How does a protein grip a surface where greasy rings sit beside charged groups and exposed backbone? Covering a ring releases water favorably, but covering a polar group has a price unless it finds a new partner. That is the problem posed by our target, a cyclophilin TM1367-like domain-containing protein from Thermoplasmata.

Here is the target: MDILCDVDGGISLKIRVREDATPTTEALLSALPFEGCASRWGDEVYFGAPFHTLLEEDARADMDVGEVAYWPDGDALALFFGKTPASIDDRPRAYSKCNVVGRMVSDPTILGAVRPGTRIRLSRL

And here is the starting nanobody: QVQLVESGGGSVQAGGSLRLSCAASGVTLSNSNIGWFRQAPGKQREFVAAIRTIRGGPYYADSVKGRFTITRDNAKNTMYLQMDSLKPEDTAVYYCNANNQDSEEEEKNYWGQGTQVTVSS

In silico complex, binder last:
């Protein structure tokens, strides 16, 4: 299932939710639509999630470019498009383990233009 | 032009305490995601603690929860890491980190030079 991510300033991209349902993907889909305020952390855009789930068995901190994950410690969704301050190579790395919920189908490098404080809205396609 | 300067590192016996400080100039910590990372010899740099501008915090790595406390003094533009009940596995170089969130500026990520913490058994 694909969901739409609209960022003020004309950025729009699709997120493909992982096919194997998890408590986190179910919570995400049940909460749609919602919005938050973006923050930047290197090549990561994150914003508040209006739900809480626990760490899942396959949670990890090491991410691939284009992955979307939920960070339980802060109830946040993160869109990874490159190096973060936690990275040890060119790949994204989260603060701590996150539950992966999907991947951006669109080119994620467009997120480089997102400034802190920008509104993000997630909705069903 | 931006500087983050750590202090307070040193040697202590297991069970002891240290307080690290990170004084910032050229960046405003109240408008930044702030945190501490550490790197032990032969290991990858790992997250220790953070305070965010959104979803506030504080947040801690599991290995330090209940023992470490991150704080910020906005008037002094300084962040701290209080480290209690120290263990030999806490031995590392500790780095402070600030990532500005001012919407008027390009996002940038700043690191201190690091301070050594050594915990002997």
């Amino acid at each position: 299932m694909d969901i739409l991510c609209d960022v003020d300033g004309g950025i729009s991209l699709k997120i493909r939710v992982r096919e194997d349902a998890t408590p986190t993907t179910e919570a995400l889909l049940s909460a749609l639509p919602f919005e938050g305020c973006a923050s930047r952390w290197g090549d990561e855009v994150y914003f508040g999630a209006p739900f809480h789930t626990l760490l899942e068995e396959d949670a990890r901190a090491d991410m691939d470019v284009g992955e979307v994950a939920y960070w339980p410690d802060g109830d946040a969704l993160a869109l990874f498009f490159g190096k973060t301050p936690a990275s040890i190579d060119d790949r994204p790395r989260a603060y701590s383990k996150c539950n992966v919920v999907g991947r951006m189908v669109s080119d994620p490098t467009i997120l480089g233009a997102v400034r802190p404080g920008t509104r993000i809205r997630l909705s069903r396609l | 032009q931006v500087q983050l300067v750590e202090s307070g590192g040193g040697s202590v016996q297991a069970g002891g305490s240290l307080r690290l400080s990170c004084a910032a100039s050229g960046v405003t910590l109240s408008n930044s995601n702030i945190g501490w990372f550490r790197q032990a010899p032969g290991k990858q740099r790992e997250f220790v603690a953070a305070i965010r501008t959104i979803r506030g915090g504080p947040y801690y790595a599991d290995s330090v929860k209940g023992r470490f406390t991150i704080t910020r003094d906005n008037a002094k533009n300084t962040m701290y890491l209080q480290m209690d009940s120290l263990k030999p596995e806490d031995t590392a170089v500790y780095y402070c980190n600030a990532n500005n969130q001012d919407s008027e500026e390009e996002e940038k990520n700043y690191w201190g030079q690091g301070t050594q913490v050594t915990v002997s058994s």

Numbering runs sequentially along each chain, without an antibody scheme. Every structure and every effect on binding that you will meet is computed, and none is measured.

At the outset, the nanobody's framework lies against the target's P85 to I88 loop, CDR2 faces the target's Y46, W71 and Y95, and CDR3 reaches its R40, W41 and P116. Replacements are always in the nanobody, and each mutant is compared with the best design so far, which we call the template.

We begin in CDR3 with N97K and S103G, which together are expected to reduce affinity. The original asparagine only grazes the target's W41 and P85, and the serine its R115 and P116. The mutant cannot be placed reliably, so we can neither read its contacts nor apportion blame.

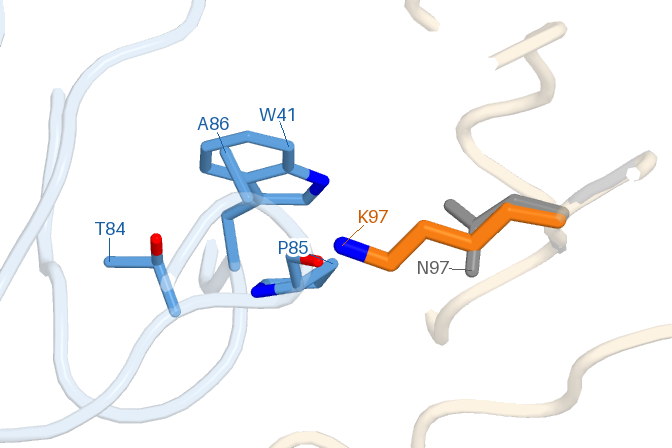
N97K, laid onto the earlier pose near target W41, T84, P85 and A86, with the old side chain gray, the new one orange and target residues blue. The close-ups each come from a single predicted structure, whose polar contacts are dashed; only those that persist from model to model count as bonds in the text.

With R55K in CDR2, predicted affinity rises. Arginine lies against target G48 and hydrogen-bonds to the backbone of A49 and D75, whereas lysine settles against G74 and D75. Its slimmer tip may suit this spot, though the contacts offer no clear explanation. This becomes the template.

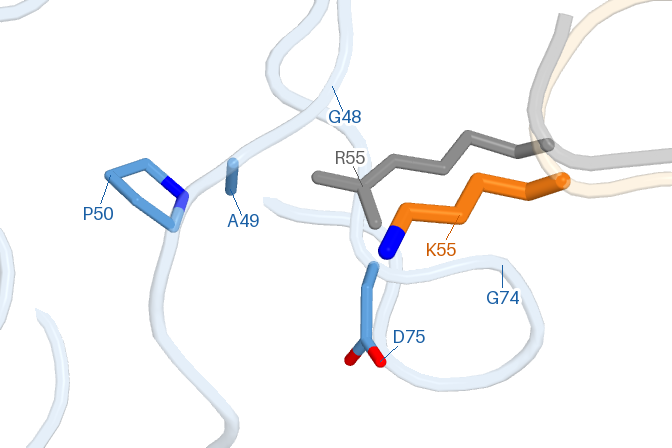
R55K beside target G48, A49, G74 and D75.

Nearby, R52F is predicted to boost binding. Arginine sits among the target's Y46, W71 and Y95; phenylalanine keeps the last two and exchanges Y46 for W41. An uncharged ring plausibly fills this aromatic cluster without the cost of stripping water from a charge. We carry it forward.

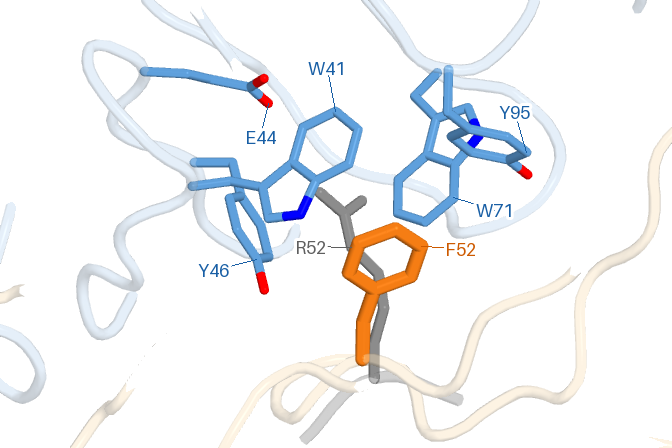
R52F among target W41, Y46, W71 and Y95.

What about F52H? By the model, it is less likely to bind. Histidine hydrogen-bonds to target Y46 and Y95 but loses touch with W41 and W71. Those polar bonds apparently do not repay the lost contact with the tryptophans, so phenylalanine stays.

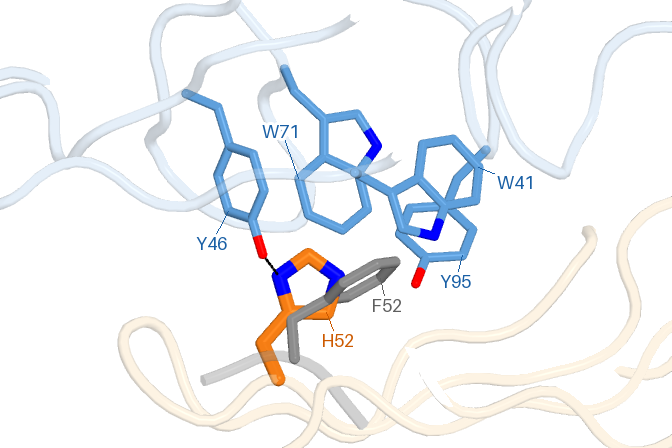
F52H with target W41, Y46, W71 and Y95.

The combination I54L, Y59H, N100F and S103Q is expected to be a weaker binder. In CDR2, position 54 loosens its hold on the target's Y46 and F47, and position 59 loses G74. In CDR3, the new phenylalanine finds no lasting partner, and glutamine lacks serine's backbone hydrogen bond to target R115. Any of these could contribute.

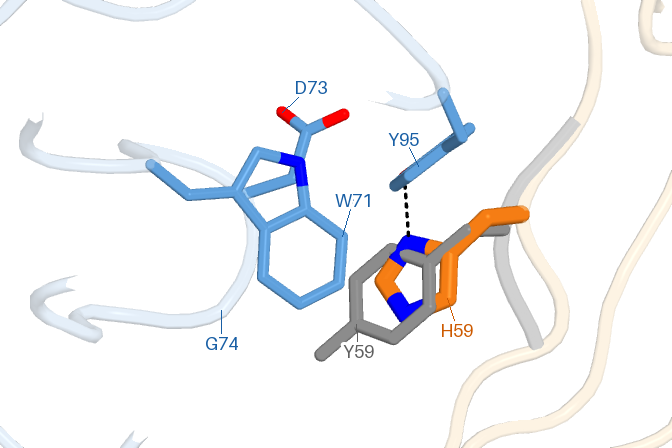
Y59H near target W71, D73, G74 and Y95.

Pairing N33D in CDR1 with K108Y in CDR3 is expected to enhance affinity. Aspartate retains contact with target W41 and the hydrogen bond to Y46, while giving up one to the R40 backbone. Lysine had no regular partner, but tyrosine rests against target R40 and P116 and hydrogen-bonds to R40. A ring seems a natural neighbor for arginine and proline, although we cannot separate the replacements. Both enter the template, where the nanobody's N99 now bonds to the backbone of target G42.

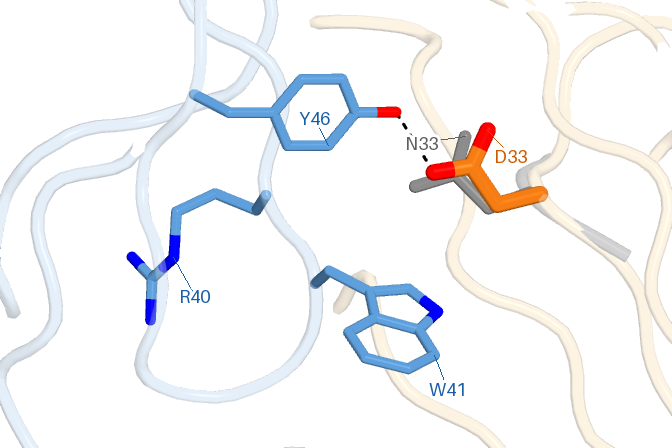
N33D beside target R40, W41 and Y46.

Now take N97R: predicted affinity falls sharply. The template's asparagine nestles against target P85, and with arginine no trustworthy pose emerges. A long, charged side chain may simply not fit, but that is conjecture.

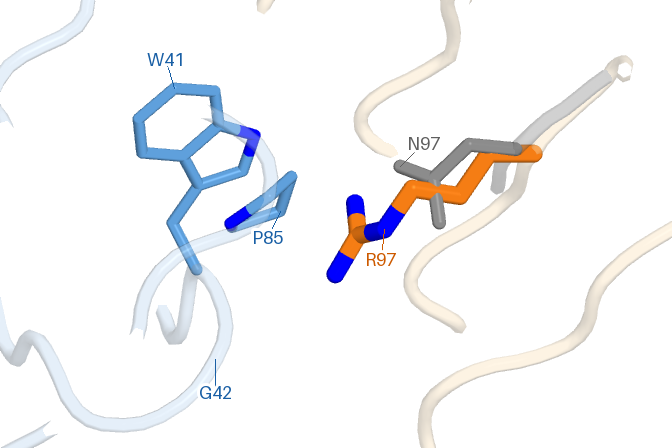
N97R near target W41, G42 and P85.

Adding a hydroxyl, F52Y, is predicted to diminish binding. Tyrosine touches the same target residues as phenylalanine, W41, W71 and Y95, so its contacts do not explain the loss. Perhaps the hydroxyl is buried without a good partner.

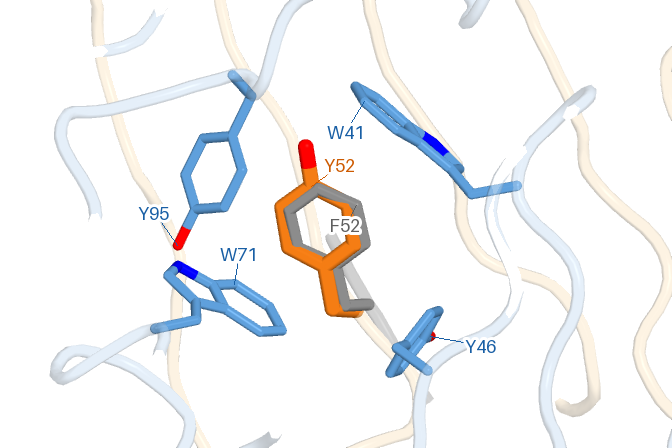
F52Y among target W41, Y46, W71 and Y95.

N97W is expected to make a much weaker binder. Tryptophan reaches target W41 as well as P85, which sounds attractive. But the nanobody's N99 moves its hydrogen bond from the target's G42 backbone to that of R40, suggesting that the extra bulk disturbs how CDR3 sits.

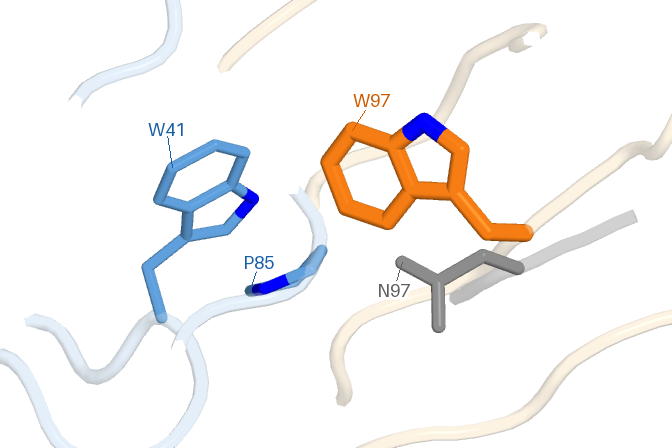
N97W against target W41 and P85.

With F52V, the nanobody is far less likely to bind, by the model. Valine keeps target Y95 but reaches neither W41 nor W71. Being hydrophobic is apparently not enough here without the reach of a ring.

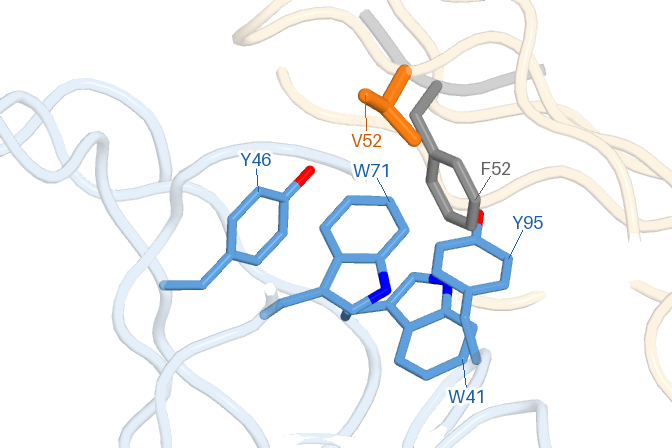
F52V with target W41, Y46, W71 and Y95.

Y59L together with S103N is expected to reduce affinity. Leucine preserves tyrosine's contacts with target W71 and Y95 but drops D73, while position 103, already marginal, slips away from target P116. Shortening position 59 is a plausible cause, though it is not tested alone.

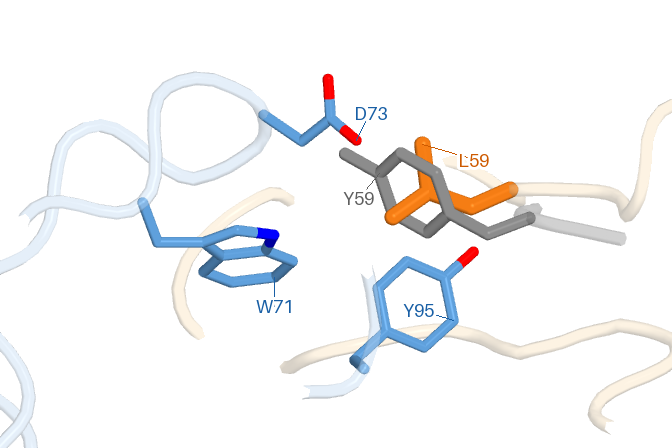
Y59L near target W71, D73 and Y95.

For K55R, Y59S, E106R and Y108M combined, predicted affinity falls steeply. Positions 55 and 59 both lose target W71, and serine also loses D73, though it hydrogen-bonds to Y95. Methionine still meets target R40 and P116, without tyrosine's hydrogen bond. The new R106 bonds through its backbone to target R115 but brings like charges close. The loss may well be shared.

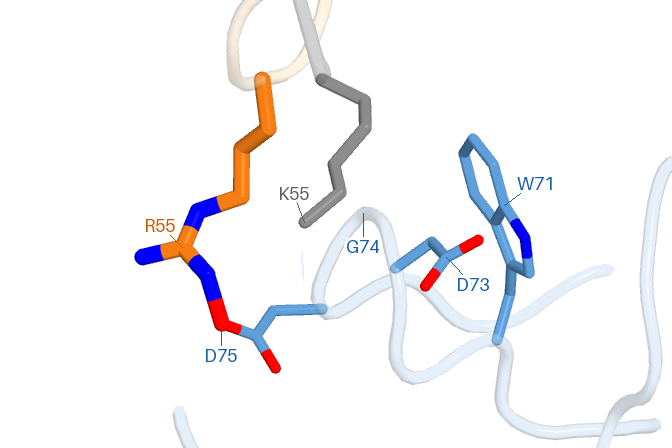
K55R beside target W71, D73, G74 and D75.

N99F is predicted to diminish binding. Phenylalanine spreads across target W41, G42 and P85, but asparagine's hydrogen bond to the G42 backbone disappears. This spot seems to value a polar partner over added surface.

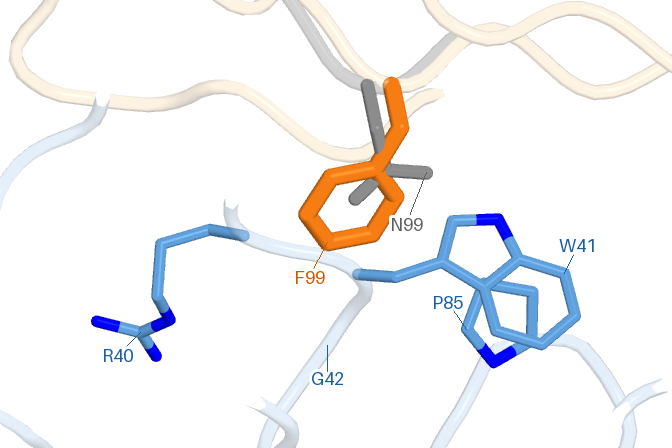
N99F with target R40, W41, G42 and P85.

N97I, in turn, is expected to reduce affinity greatly. Like tryptophan, isoleucine adds target W41 to the existing P85 contact, and again the nanobody's N99 switches from target G42 to R40. Even a branched chain of modest size may crowd this position.

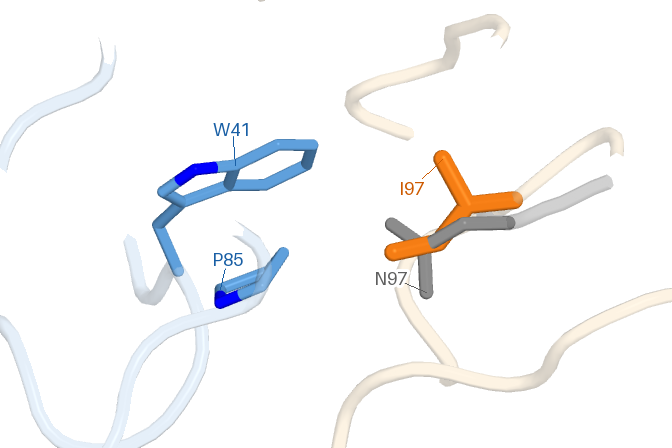
N97I against target W41 and P85.

Further along CDR3, E105A is expected to give a stronger binder. Glutamate only brushes target R115, whereas with alanine the backbone hydrogen-bonds to it. Removing an acid near an arginine sounds costly, but this one formed no salt bridge, and trimming it may let the main chain approach. Alanine joins the template.

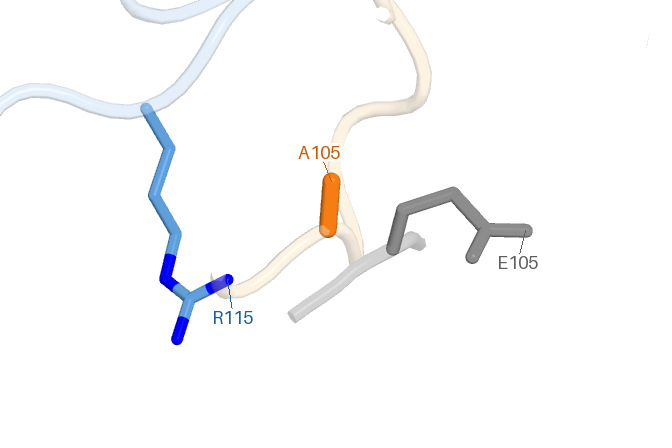
E105A beside target R115.

S103P leaves predicted affinity essentially unchanged. Proline, like serine, merely skims target R115 and P116, so the loop seems to tolerate its rigidity. The template keeps serine.

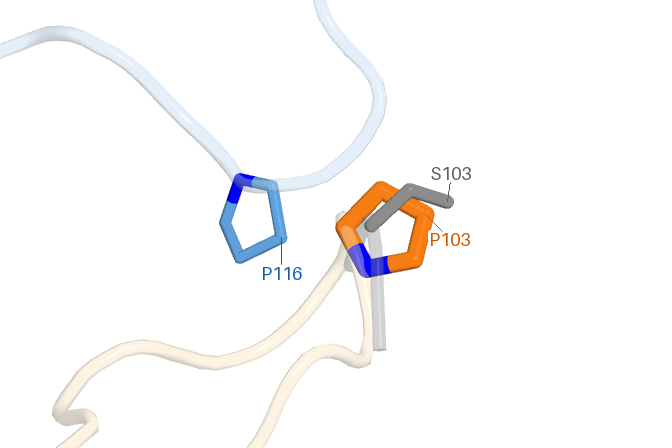
S103P near target P116.

Combining N99S and D102R makes binding much less likely, by the model. Serine gives up target W41 and the G42 hydrogen bond, bonding to the R40 backbone instead, and the nanobody's N97 loses target P85. Arginine finds no stable partner where aspartate had skirted target P116. The rearrangement around position 99 is suspect, but the added charge could matter too.

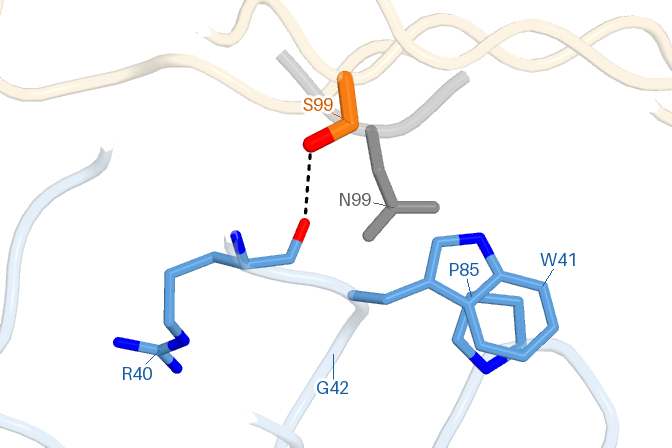
N99S with target R40, W41, G42 and P85.

With G57S, P58A, S103P and E106D, predicted affinity rises. Positions 57 and 58 in CDR2 make no persistent target contact before or after, and position 103 remains peripheral. Aspartate forms a salt bridge with target R115, which glutamate hardly reached. The nanobody's K55 also pairs with target D75, though that bridge appears in several losing mutants as well. E106D is the tempting explanation, but it is not isolated, and all four replacements are kept.

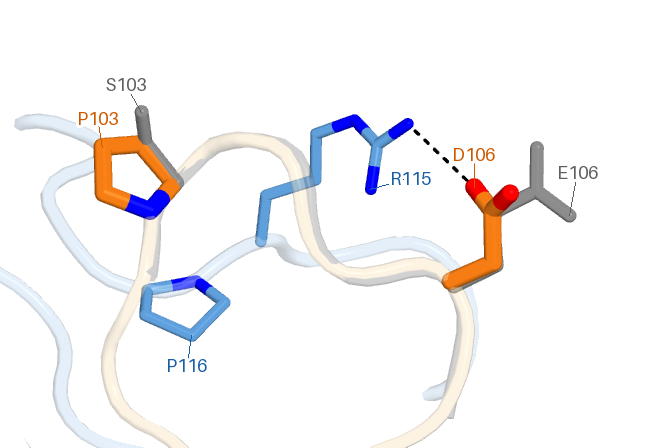
S103P and E106D beside target R115 and P116.

That mutant is the best overall, with a confidently modelled interface and far stronger predicted binding than the start. It carries N33D, R52F, R55K, G57S, P58A, S103P, E105A, E106D and K108Y.

Its sequence is: QVQLVESGGGSVQAGGSLRLSCAASGVTLSNSDIGWFRQAPGKQREFVAAIFTIKGSAYYADSVKGRFTITRDNAKNTMYLQMDSLKPEDTAVYYCNANNQDPEADEYNYWGQGTQVTVSS

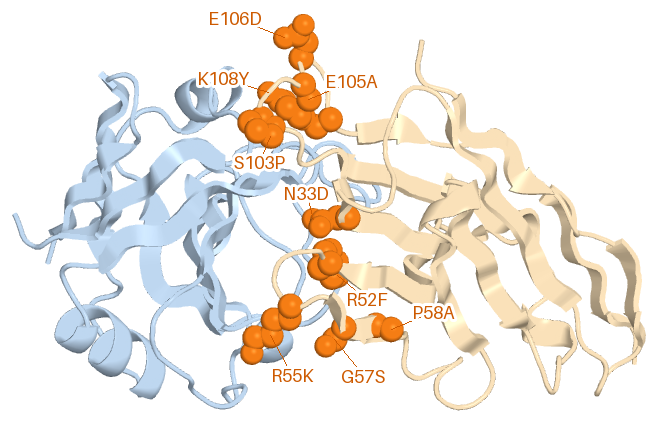
The final complex, with the target pale blue, the nanobody pale orange and side chains that differ from the start as orange spheres.

So what does this target want? The predictions favor phenylalanine at nanobody position 52, among the target's W41, W71 and Y95, over anything smaller or more polar that was tried. They favor lysine at 55 near target D75 and, less certainly, tyrosine at 59 beside W71 and D73. The framework's F37, R45 and W111 hold the target's P85 loop throughout the start and finish alike.

In CDR3, the predictions favor asparagine at 97 and 99, against target P85 and the G42 backbone, and alanine at 105, whose backbone meets R115. Tyrosine at 108 against target R40 and P116, aspartate at 106 against R115, and CDR1's aspartate at 33 against Y46 also belong to the preferred design, though each arrived in company. What the predictions disfavor is bulk or positive charge at 97, and trading the backbone hydrogen bond at 99 for hydrophobic surface.